Student: The target is an ABM domain-containing protein from Bacteroidia. Its site mixes exposed strand backbone, hydrophobic side chains and charges of both signs. How does a minibinder make up for the water it displaces from such a varied surface?

The target sequence is: MIIRFVKLEIHPEHILDFKTFTSAEKEDIITFPGCSHLEVLQDVNNPSVFFTVSHWQSENALNQYRDSSFFQTNWKKVKLWFTAKPEAWSLSK

The starting binder is: GSLSSAESAAEMKRIAKENPINSIRYSNIGDDGKKVNVRTWDDLPFEREQLKKLLRAYKGDKYSDEMLESMARHMAESQRRAAQQ

Modelled complex:
Amino acid sequence: MIIRFVKLEIHPEHILDFKTFTSAEKEDIITFPGCSHLEVLQDVNNPSVFFTVSHWQSENALNQYRDSSFFQTNWKKVKLWFTAKPEAWSLSK
Amino acid sequence: GSLSSAESAAEMKRIAKENPINSIRYSNIGDDGKKVNVRTWDDLPFEREQLKKLLRAYKGDKYSDEMLESMARHMAESQRRAAQQ
Repeated sequence: MIIRFVKLEIHPEHILDFKTFTSAEKEDIITFPGCSHLEVLQDVNNPSVFFTVSHWQSENALNQYRDSSFFQTNWKKVKLWFTAKPEAWSLSK
Repeated sequence: GSLSSAESAAEMKRIAKENPINSIRYSNIGDDGKKVNVRTWDDLPFEREQLKKLLRAYKGDKYSDEMLESMARHMAESQRRAAQQ
């Protein structure tokens, strides 16, 4: 199992856009093959900072998601709102 | 409690050996969602202690006070953002 954390920094002007977008997409992501958990967290003291936390059955399942047209289409839109390059941690059990 | 960077690194390495986390990979995510600079446990300024706190909050079934503490820890991590390019 892979536990994946992604830190995102979002332009203050686009925080609502990001929250709306991720709320709409959560169900599609968590139903993607091999995903068993997805959460989107916002830092209370810095509202521009978010973490996504997801569980993937395997590294292959995560790679299939990240290579999918679904992910690529969503990423192309979301990246317009970033103020910094996203950072990710993958923990393997 | 509050630990220095050196103490955090030592404790995180010890805890990782005691808990079944076999690897941590870090990367930046590029414009197309790929093209990442991969780093492993020994190369990270983020110590496993802090990541363990994050893990514990999620391996539980809710975002607890642990998650709020994680966000406070993130503020402390801002100083290392520039080094992770």

Tutor: All structures and binding effects here are computational predictions, with no experimental measurements behind them. The binder's first strand pairs with target residues Pro86 to Ser92, while later binder residues lie against the target's sheet. Each trial is compared with the baseline, the best design so far.

Student: Binder Leu51, in a loop, has no steady target contact. Does mutating leucine 51 to lysine tend to improve or spoil binding?

Tutor: It is predicted to spoil it badly, and the variant has no reliable pose. Target contacts don't explain this, though the leucine may support the binder's own fold.

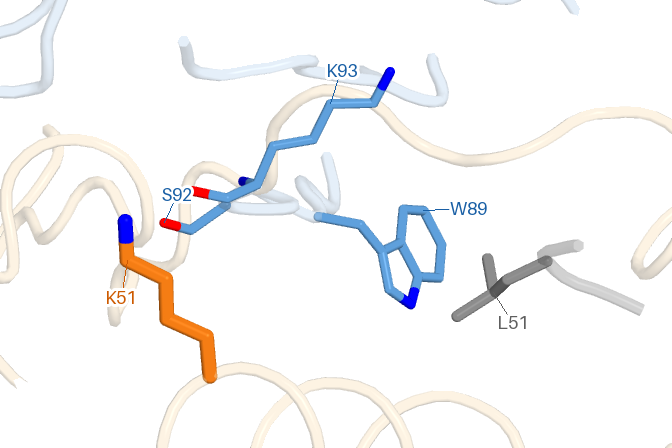
Leucine 51 to lysine, laid onto the earlier pose near target Trp89, Ser92 and Lys93, with the old side chain gray, the new one orange and target residues blue. In every panel, a dashed line is a polar contact in that particular model; the text goes by what most predictions agree on, which may be fewer bonds.

Student: In the binder's second strand, the Gly33 backbone hydrogen-bonds to target Arg66. How does glycine 33 to asparagine compare with the baseline?

Tutor: Its predicted affinity falls short, and the binder cannot be placed with confidence. Perhaps this spot needs glycine's small size or its unusual backbone angles.

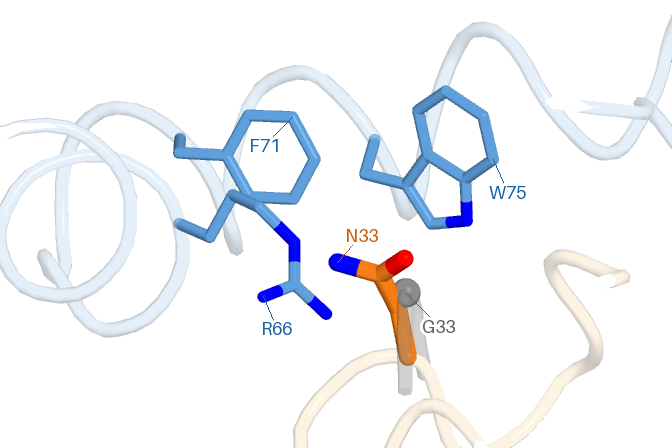
Glycine 33 to asparagine, with target Arg66, Phe71 and Trp75.

Student: Lys35, on the same strand, makes no lasting contact with the target. Any binding penalty from lysine 35 to glutamate?

Tutor: None; it's a predicted bonus, and this becomes the baseline. Glu35 forms salt bridges with target Arg4 and Arg66 and rests against the latter. Replacing a positive charge with a negative one beside these arginines probably turns repulsion into attraction.

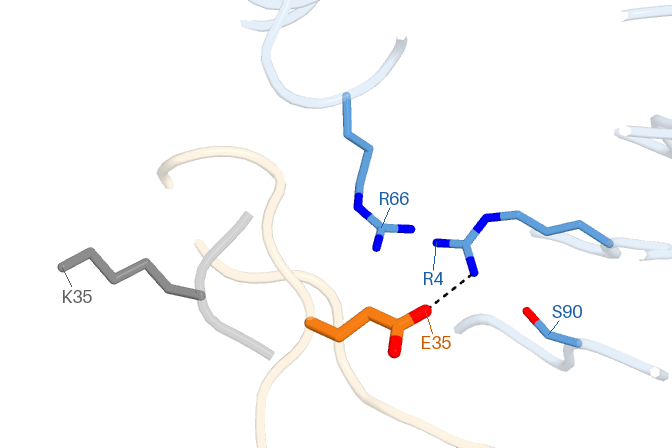
Lysine 35 to glutamate in the new pose, with target Arg4, Arg66 and Ser90.

Student: Binder loop residue Leu54 only grazes target Leu91. Can the leucine 54 to alanine variant out-bind the baseline?

Tutor: No, it falls short in the prediction. Alanine grazes Leu91 too, so that contact offers no explanation. The larger side chain may help pack the binder itself.

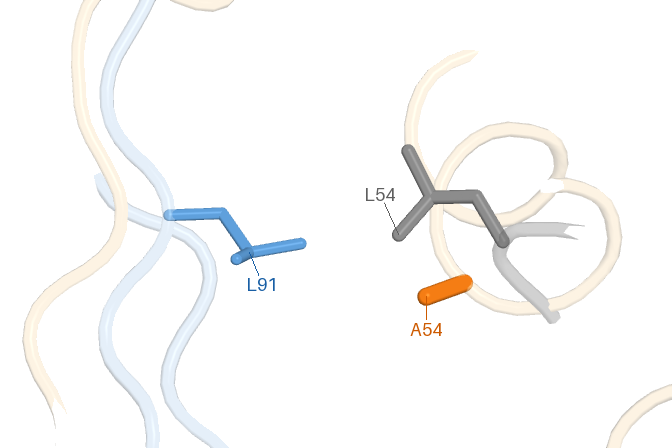
Leucine 54 to alanine, with target Leu91.

Student: Just before the binder's first strand, Ile21 lies against target Leu91. For isoleucine 21 to glutamate, which way does binding move, if at all?

Tutor: Downward: computed binding deteriorates. Glu21 makes a backbone hydrogen bond with target Ser92, but the Leu91 packing goes, as does binder Asn22's backbone pairing with Ser92. A hydrophobic side chain may hold this end of the strand in place.

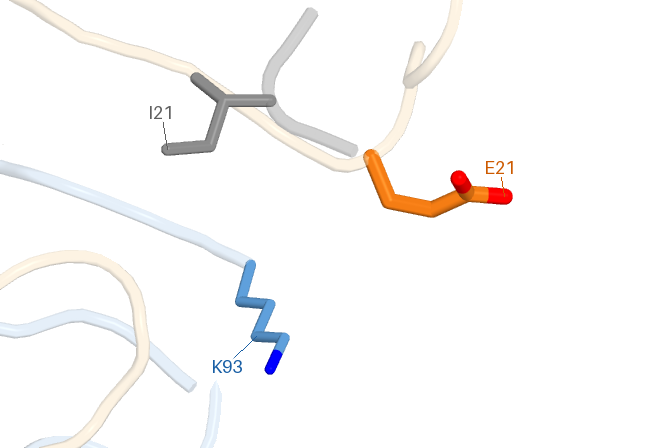
Isoleucine 21 to glutamate in the new pose, with target Lys93.

Student: On that strand, binder Ile29 nestles among target Val6, Trp75, Pro86 and Ala88, and pairs with the Pro86 backbone. Does isoleucine 29 to lysine help or harm binding?

Tutor: It harms predicted binding severely, and the pose shifts. Lysine keeps the backbone bond and touches Trp75 and Pro86, but loses Val6 and Ala88 and brings its charge near target Arg4 and Arg66. Poorer hydrophobic packing and repulsion probably both contribute.

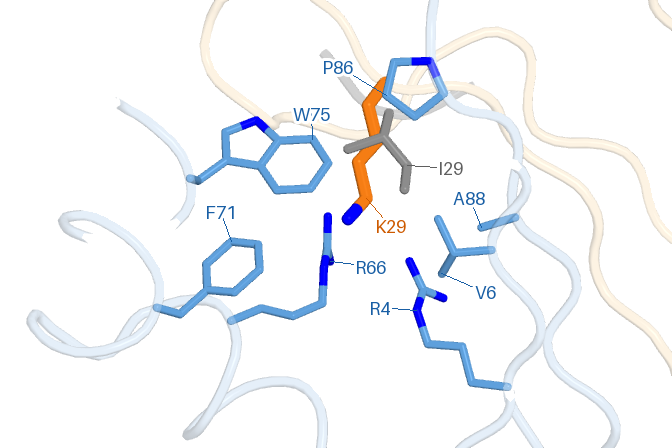
Isoleucine 29 to lysine, with target Arg4, Val6, Arg66, Trp75, Pro86 and Ala88.

Student: Binder Tyr26, also on the first strand, leans on target Glu87 and Trp89 and hydrogen-bonds to Glu87. How does tyrosine 26 to isoleucine measure up?

Tutor: Its modelled affinity is below the baseline's. Isoleucine still reaches Trp89 but loses Glu87. Tyrosine seems to suit this pair by offering both a broad ring and a hydroxyl.

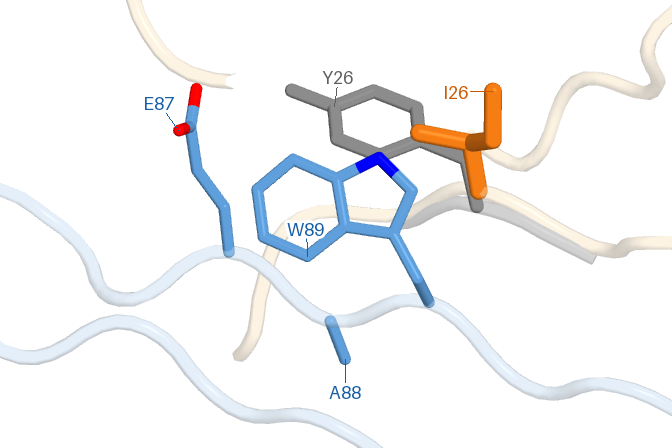
Tyrosine 26 to isoleucine, with target Glu87, Ala88 and Trp89.

Student: Binder Glu35 has those salt bridges to target Arg4 and Arg66. Any penalty from glutamate 35 to tryptophan?

Tutor: Yes, a predicted penalty, so glutamate stays. Tryptophan lies against both arginines, but the salt bridges are gone. Covering them apparently cannot substitute for complementing their charge.

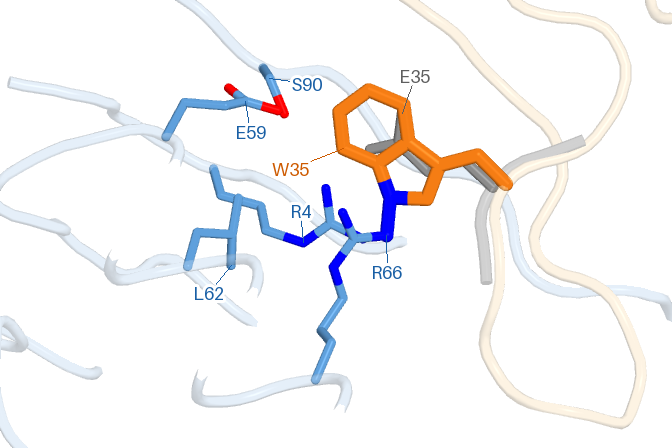
Glutamate 35 to tryptophan, with target Arg4, Glu59, Leu62, Arg66 and Ser90.

Student: Back at binder Ile21, which contacts target Leu91, can isoleucine 21 to glutamine beat the baseline?

Tutor: No, it is expected to bind less well. Like glutamate, glutamine gains a backbone bond to target Ser92, while the Leu91 packing and binder Asn22's pairing disappear. Since glutamine is neutral, lost hydrophobic contact explains both results better than charge does.

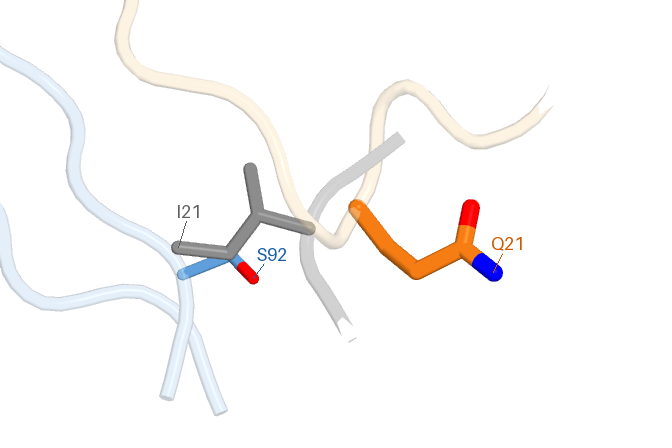
Isoleucine 21 to glutamine in the new pose, with target Ser92.

Student: Midway along the first strand, binder Ser27 pairs backbone to backbone with target Ala88. In which direction does serine 27 to phenylalanine move binding?

Tutor: The prediction shows no clear change, so serine stays. Phenylalanine keeps the pairing and adds packing against Ala88, but binder Ile29 loses target Val6 and binder Arg25 no longer rests on target Ser90. The changes may cancel.

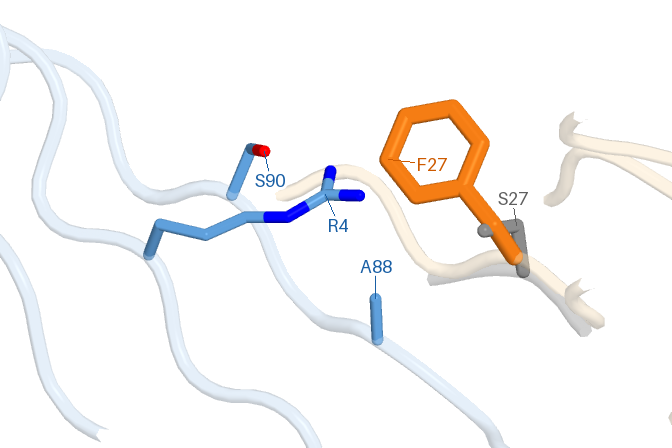
Serine 27 to phenylalanine, with target Arg4, Ala88 and Ser90.

Student: Near the binder's C-terminus, Arg81 has no consistent target contact in the baseline. Does arginine 81 to tyrosine improve or spoil binding?

Tutor: It seems to do neither in the prediction, and arginine remains. Tyrosine finds no steady partner either, which suggests a peripheral position.

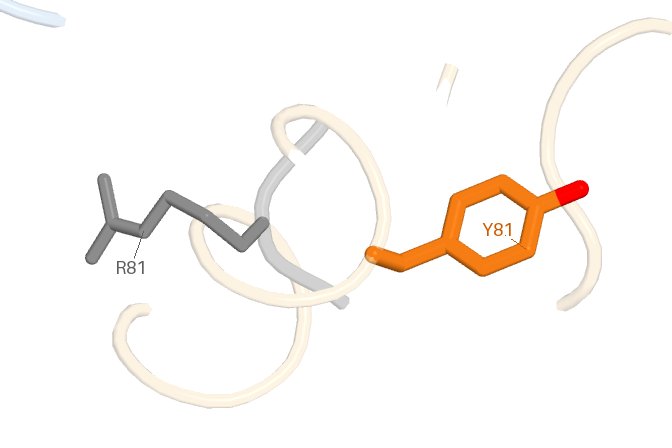
Arginine 81 to tyrosine in the new pose, with no target residue close enough to draw.

Student: Between the binder's strands, Asp31 makes backbone hydrogen bonds to target Trp75 and Lys79, and also packs and forms a salt bridge with Lys79. How does aspartate 31 to glycine compare?

Tutor: It matches the baseline closely in computed affinity and is not adopted. Glycine keeps the backbone bonds without the salt bridge, so that charge pair probably adds little, perhaps because water competes for it.

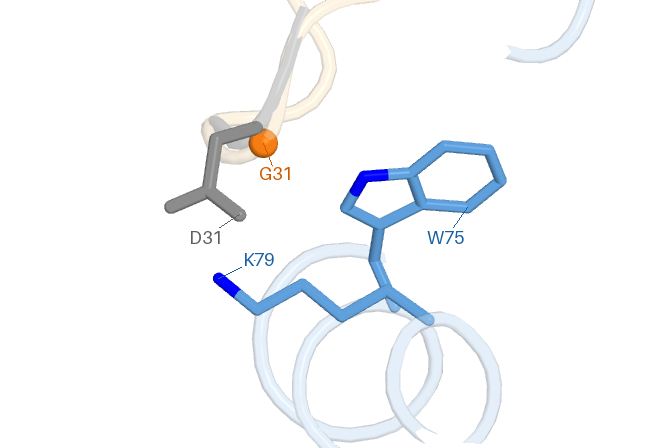
Aspartate 31 to glycine, with target Trp75 and Lys79.

Student: Binder Met67 sits against Leu41 on the target's sheet. Is there a cost to mutating methionine 67 to tryptophan?

Tutor: None is predicted, and no bonus either, so methionine stays. Tryptophan touches the same leucine. There seems to be room for a larger hydrophobic group, but nothing more for it to grip.

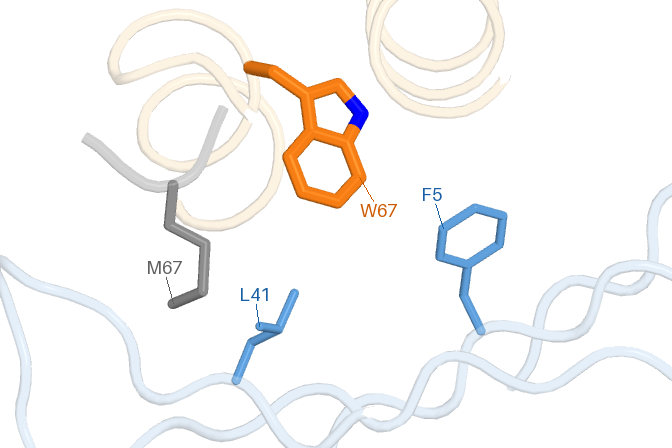
Methionine 67 to tryptophan in the new pose, with target Phe5 and Leu41.

Student: Returning to binder Ser27 and its backbone bond with target Ala88, can serine 27 to leucine out-bind the baseline?

Tutor: No, it ties in the prediction and is set aside. Like phenylalanine, leucine keeps that bond and packs against Ala88 while contacts slip elsewhere. The backbone pairing, common to all three residues, is probably what matters.

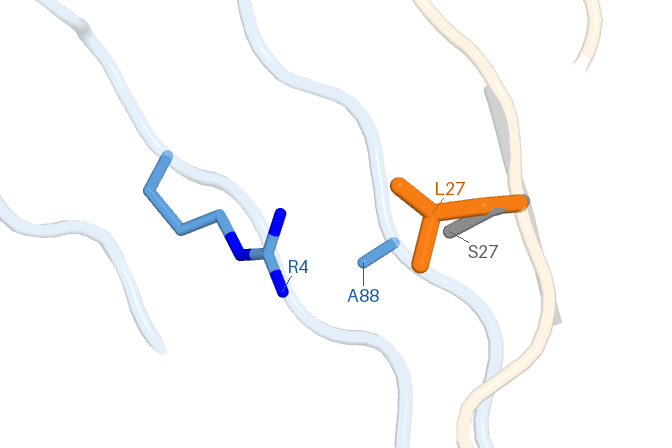
Serine 27 to leucine, with target Arg4 and Ala88.

Student: Binder Glu35 bridges target Arg4 and Arg66 and rests on Arg66. Which way does glutamate 35 to aspartate take binding?

Tutor: Neither way appreciably, as modelled, so glutamate remains. The shorter aspartate loses the packing but keeps both salt bridges. Together with lysine and tryptophan, this points to negative charge as the useful feature.

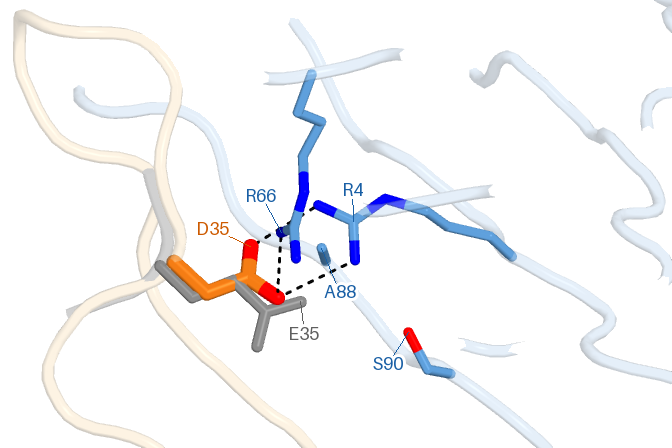
Glutamate 35 to aspartate, with target Arg4, Arg66, Ala88 and Ser90.

Student: Asn28, in the binder's first strand, lies against target Lys85. Does asparagine 28 to glycine strengthen or weaken binding?

Tutor: Predicted binding is about the same, and the baseline stands. Glycine only brushes target Lys85, Pro86 and Glu87, so the asparagine side chain probably contributes little.

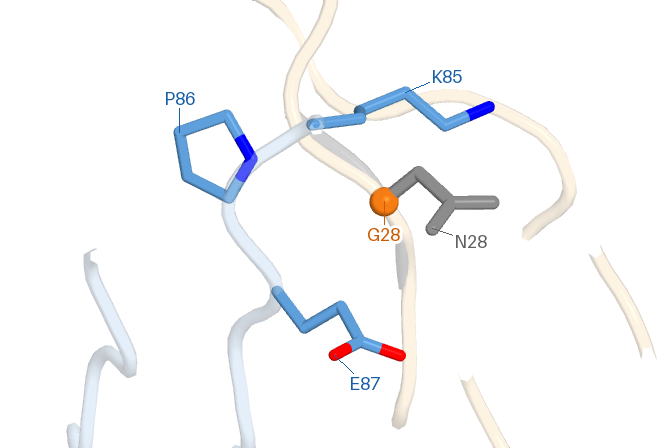
Asparagine 28 to glycine, with target Lys85, Pro86 and Glu87.

Student: Binder loop residue Tyr58 packs against target Ile3, Phe5 and His55, and hydrogen-bonds to His55. How does tyrosine 58 to isoleucine compare with the baseline?

Tutor: It outperforms it in predicted affinity and is carried forward. Yet isoleucine only skims target Ile3 and Leu91. Elsewhere, binder Lys59 gains a hydrogen bond to His55, and binder Asn22 meets target Lys93. The smaller residue may let its neighbors settle better, but its own contacts don't explain the gain.

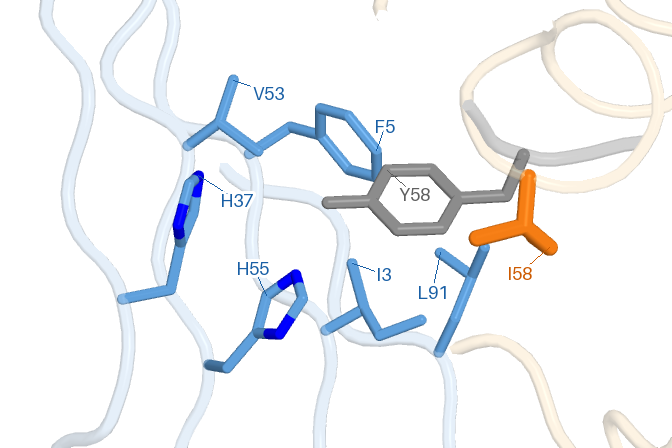
Tyrosine 58 to isoleucine, with target Ile3, Phe5, His55 and Leu91.

Student: In the loop before the first strand, binder Pro20 makes only glancing contact with target Ser92 and Lys93. Any penalty from proline 20 to glycine?

Tutor: None; computed binding improves, and the mutation joins the baseline. Glycine's contacts are just as light. Binder Met67, Ser70 and His74 gain contacts with target Val44, Asn45 and Asp43, respectively, while binder Asn22 loses its Lys93 packing and binder Ser23 a hydrogen bond to Ser92. A freer backbone may let the binder seat itself against that distant target loop.

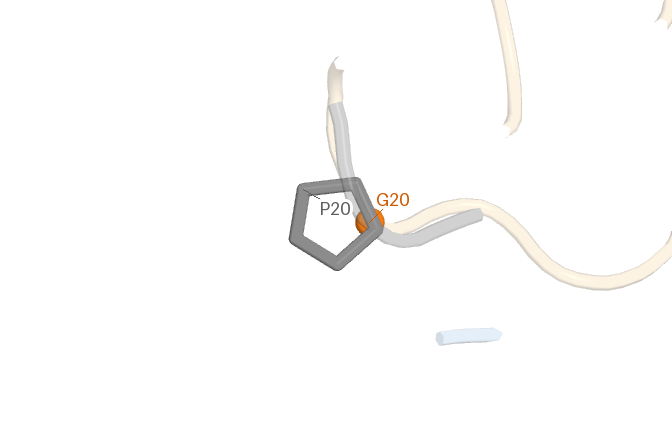
Proline 20 to glycine, with no target residue near enough to draw.

Student: At the end of the first strand, binder Gly30 makes a backbone hydrogen bond to target Trp75. For glycine 30 to aspartate, what is the direction of any change?

Tutor: There is no clear change in predicted binding, so glycine stays. Aspartate keeps the bond, which presumably needs no particular side chain. Binder Asp31 loses its salt bridge to target Lys79, again suggesting that pair is dispensable.

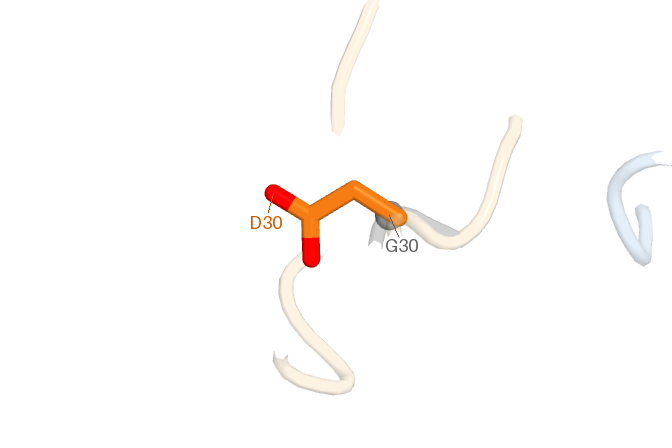
Glycine 30 to aspartate, with no target residue within drawing distance.

Student: Which design ranks best overall?

Tutor: The one combining lysine 35 to glutamate, tyrosine 58 to isoleucine and proline 20 to glycine. It is predicted to bind far better than the start, with a confidently modelled interface.

Its sequence is: GSLSSAESAAEMKRIAKENGINSIRYSNIGDDGKEVNVRTWDDLPFEREQLKKLLRAIKGDKYSDEMLESMARHMAESQRRAAQQ

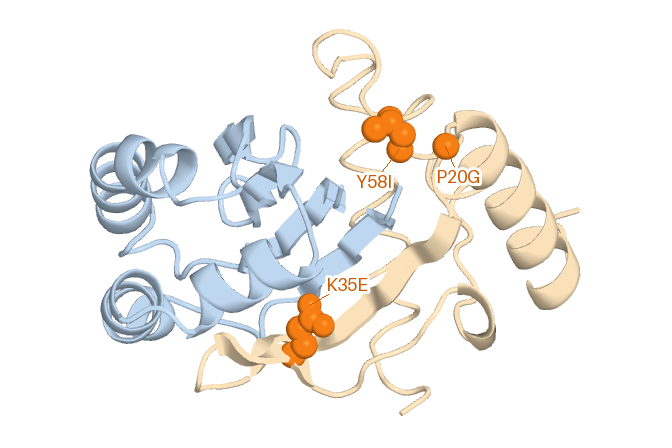
The final complex, with the target pale blue, the binder pale orange and side chains that differ from the start as orange spheres.

Student: So what does this target want from a binder?

Tutor: The predictions favor a strand that pairs with the backbone of target Pro86, Ala88, Ser90 and Ser92. In and beside it, they favor hydrophobic binder residues at 21, against target Leu91, and at 29, among target Val6, Trp75, Pro86 and Ala88. Binder Tyr26 suits target Glu87 and Trp89, and either acidic residue at binder position 35 complements target Arg4 and Arg66. Binder Tyr63, Met67, Met71, His74 and Met75 cover the target's sheet around Phe5, Leu41 and Phe51, though of these only Met67 is varied.

They also favor binder glycine over proline at 20, glycine over asparagine at 33, and isoleucine over tyrosine at 58. Positions 27, 28, 30, 31, 67 and 81 tolerate the mutations tried, without predicted gain. The things to avoid are polar side chains at 21, lysine at 29, losing the negative charge at 35, and assuming that binder Leu51 and Leu54 are expendable because they hardly meet the target.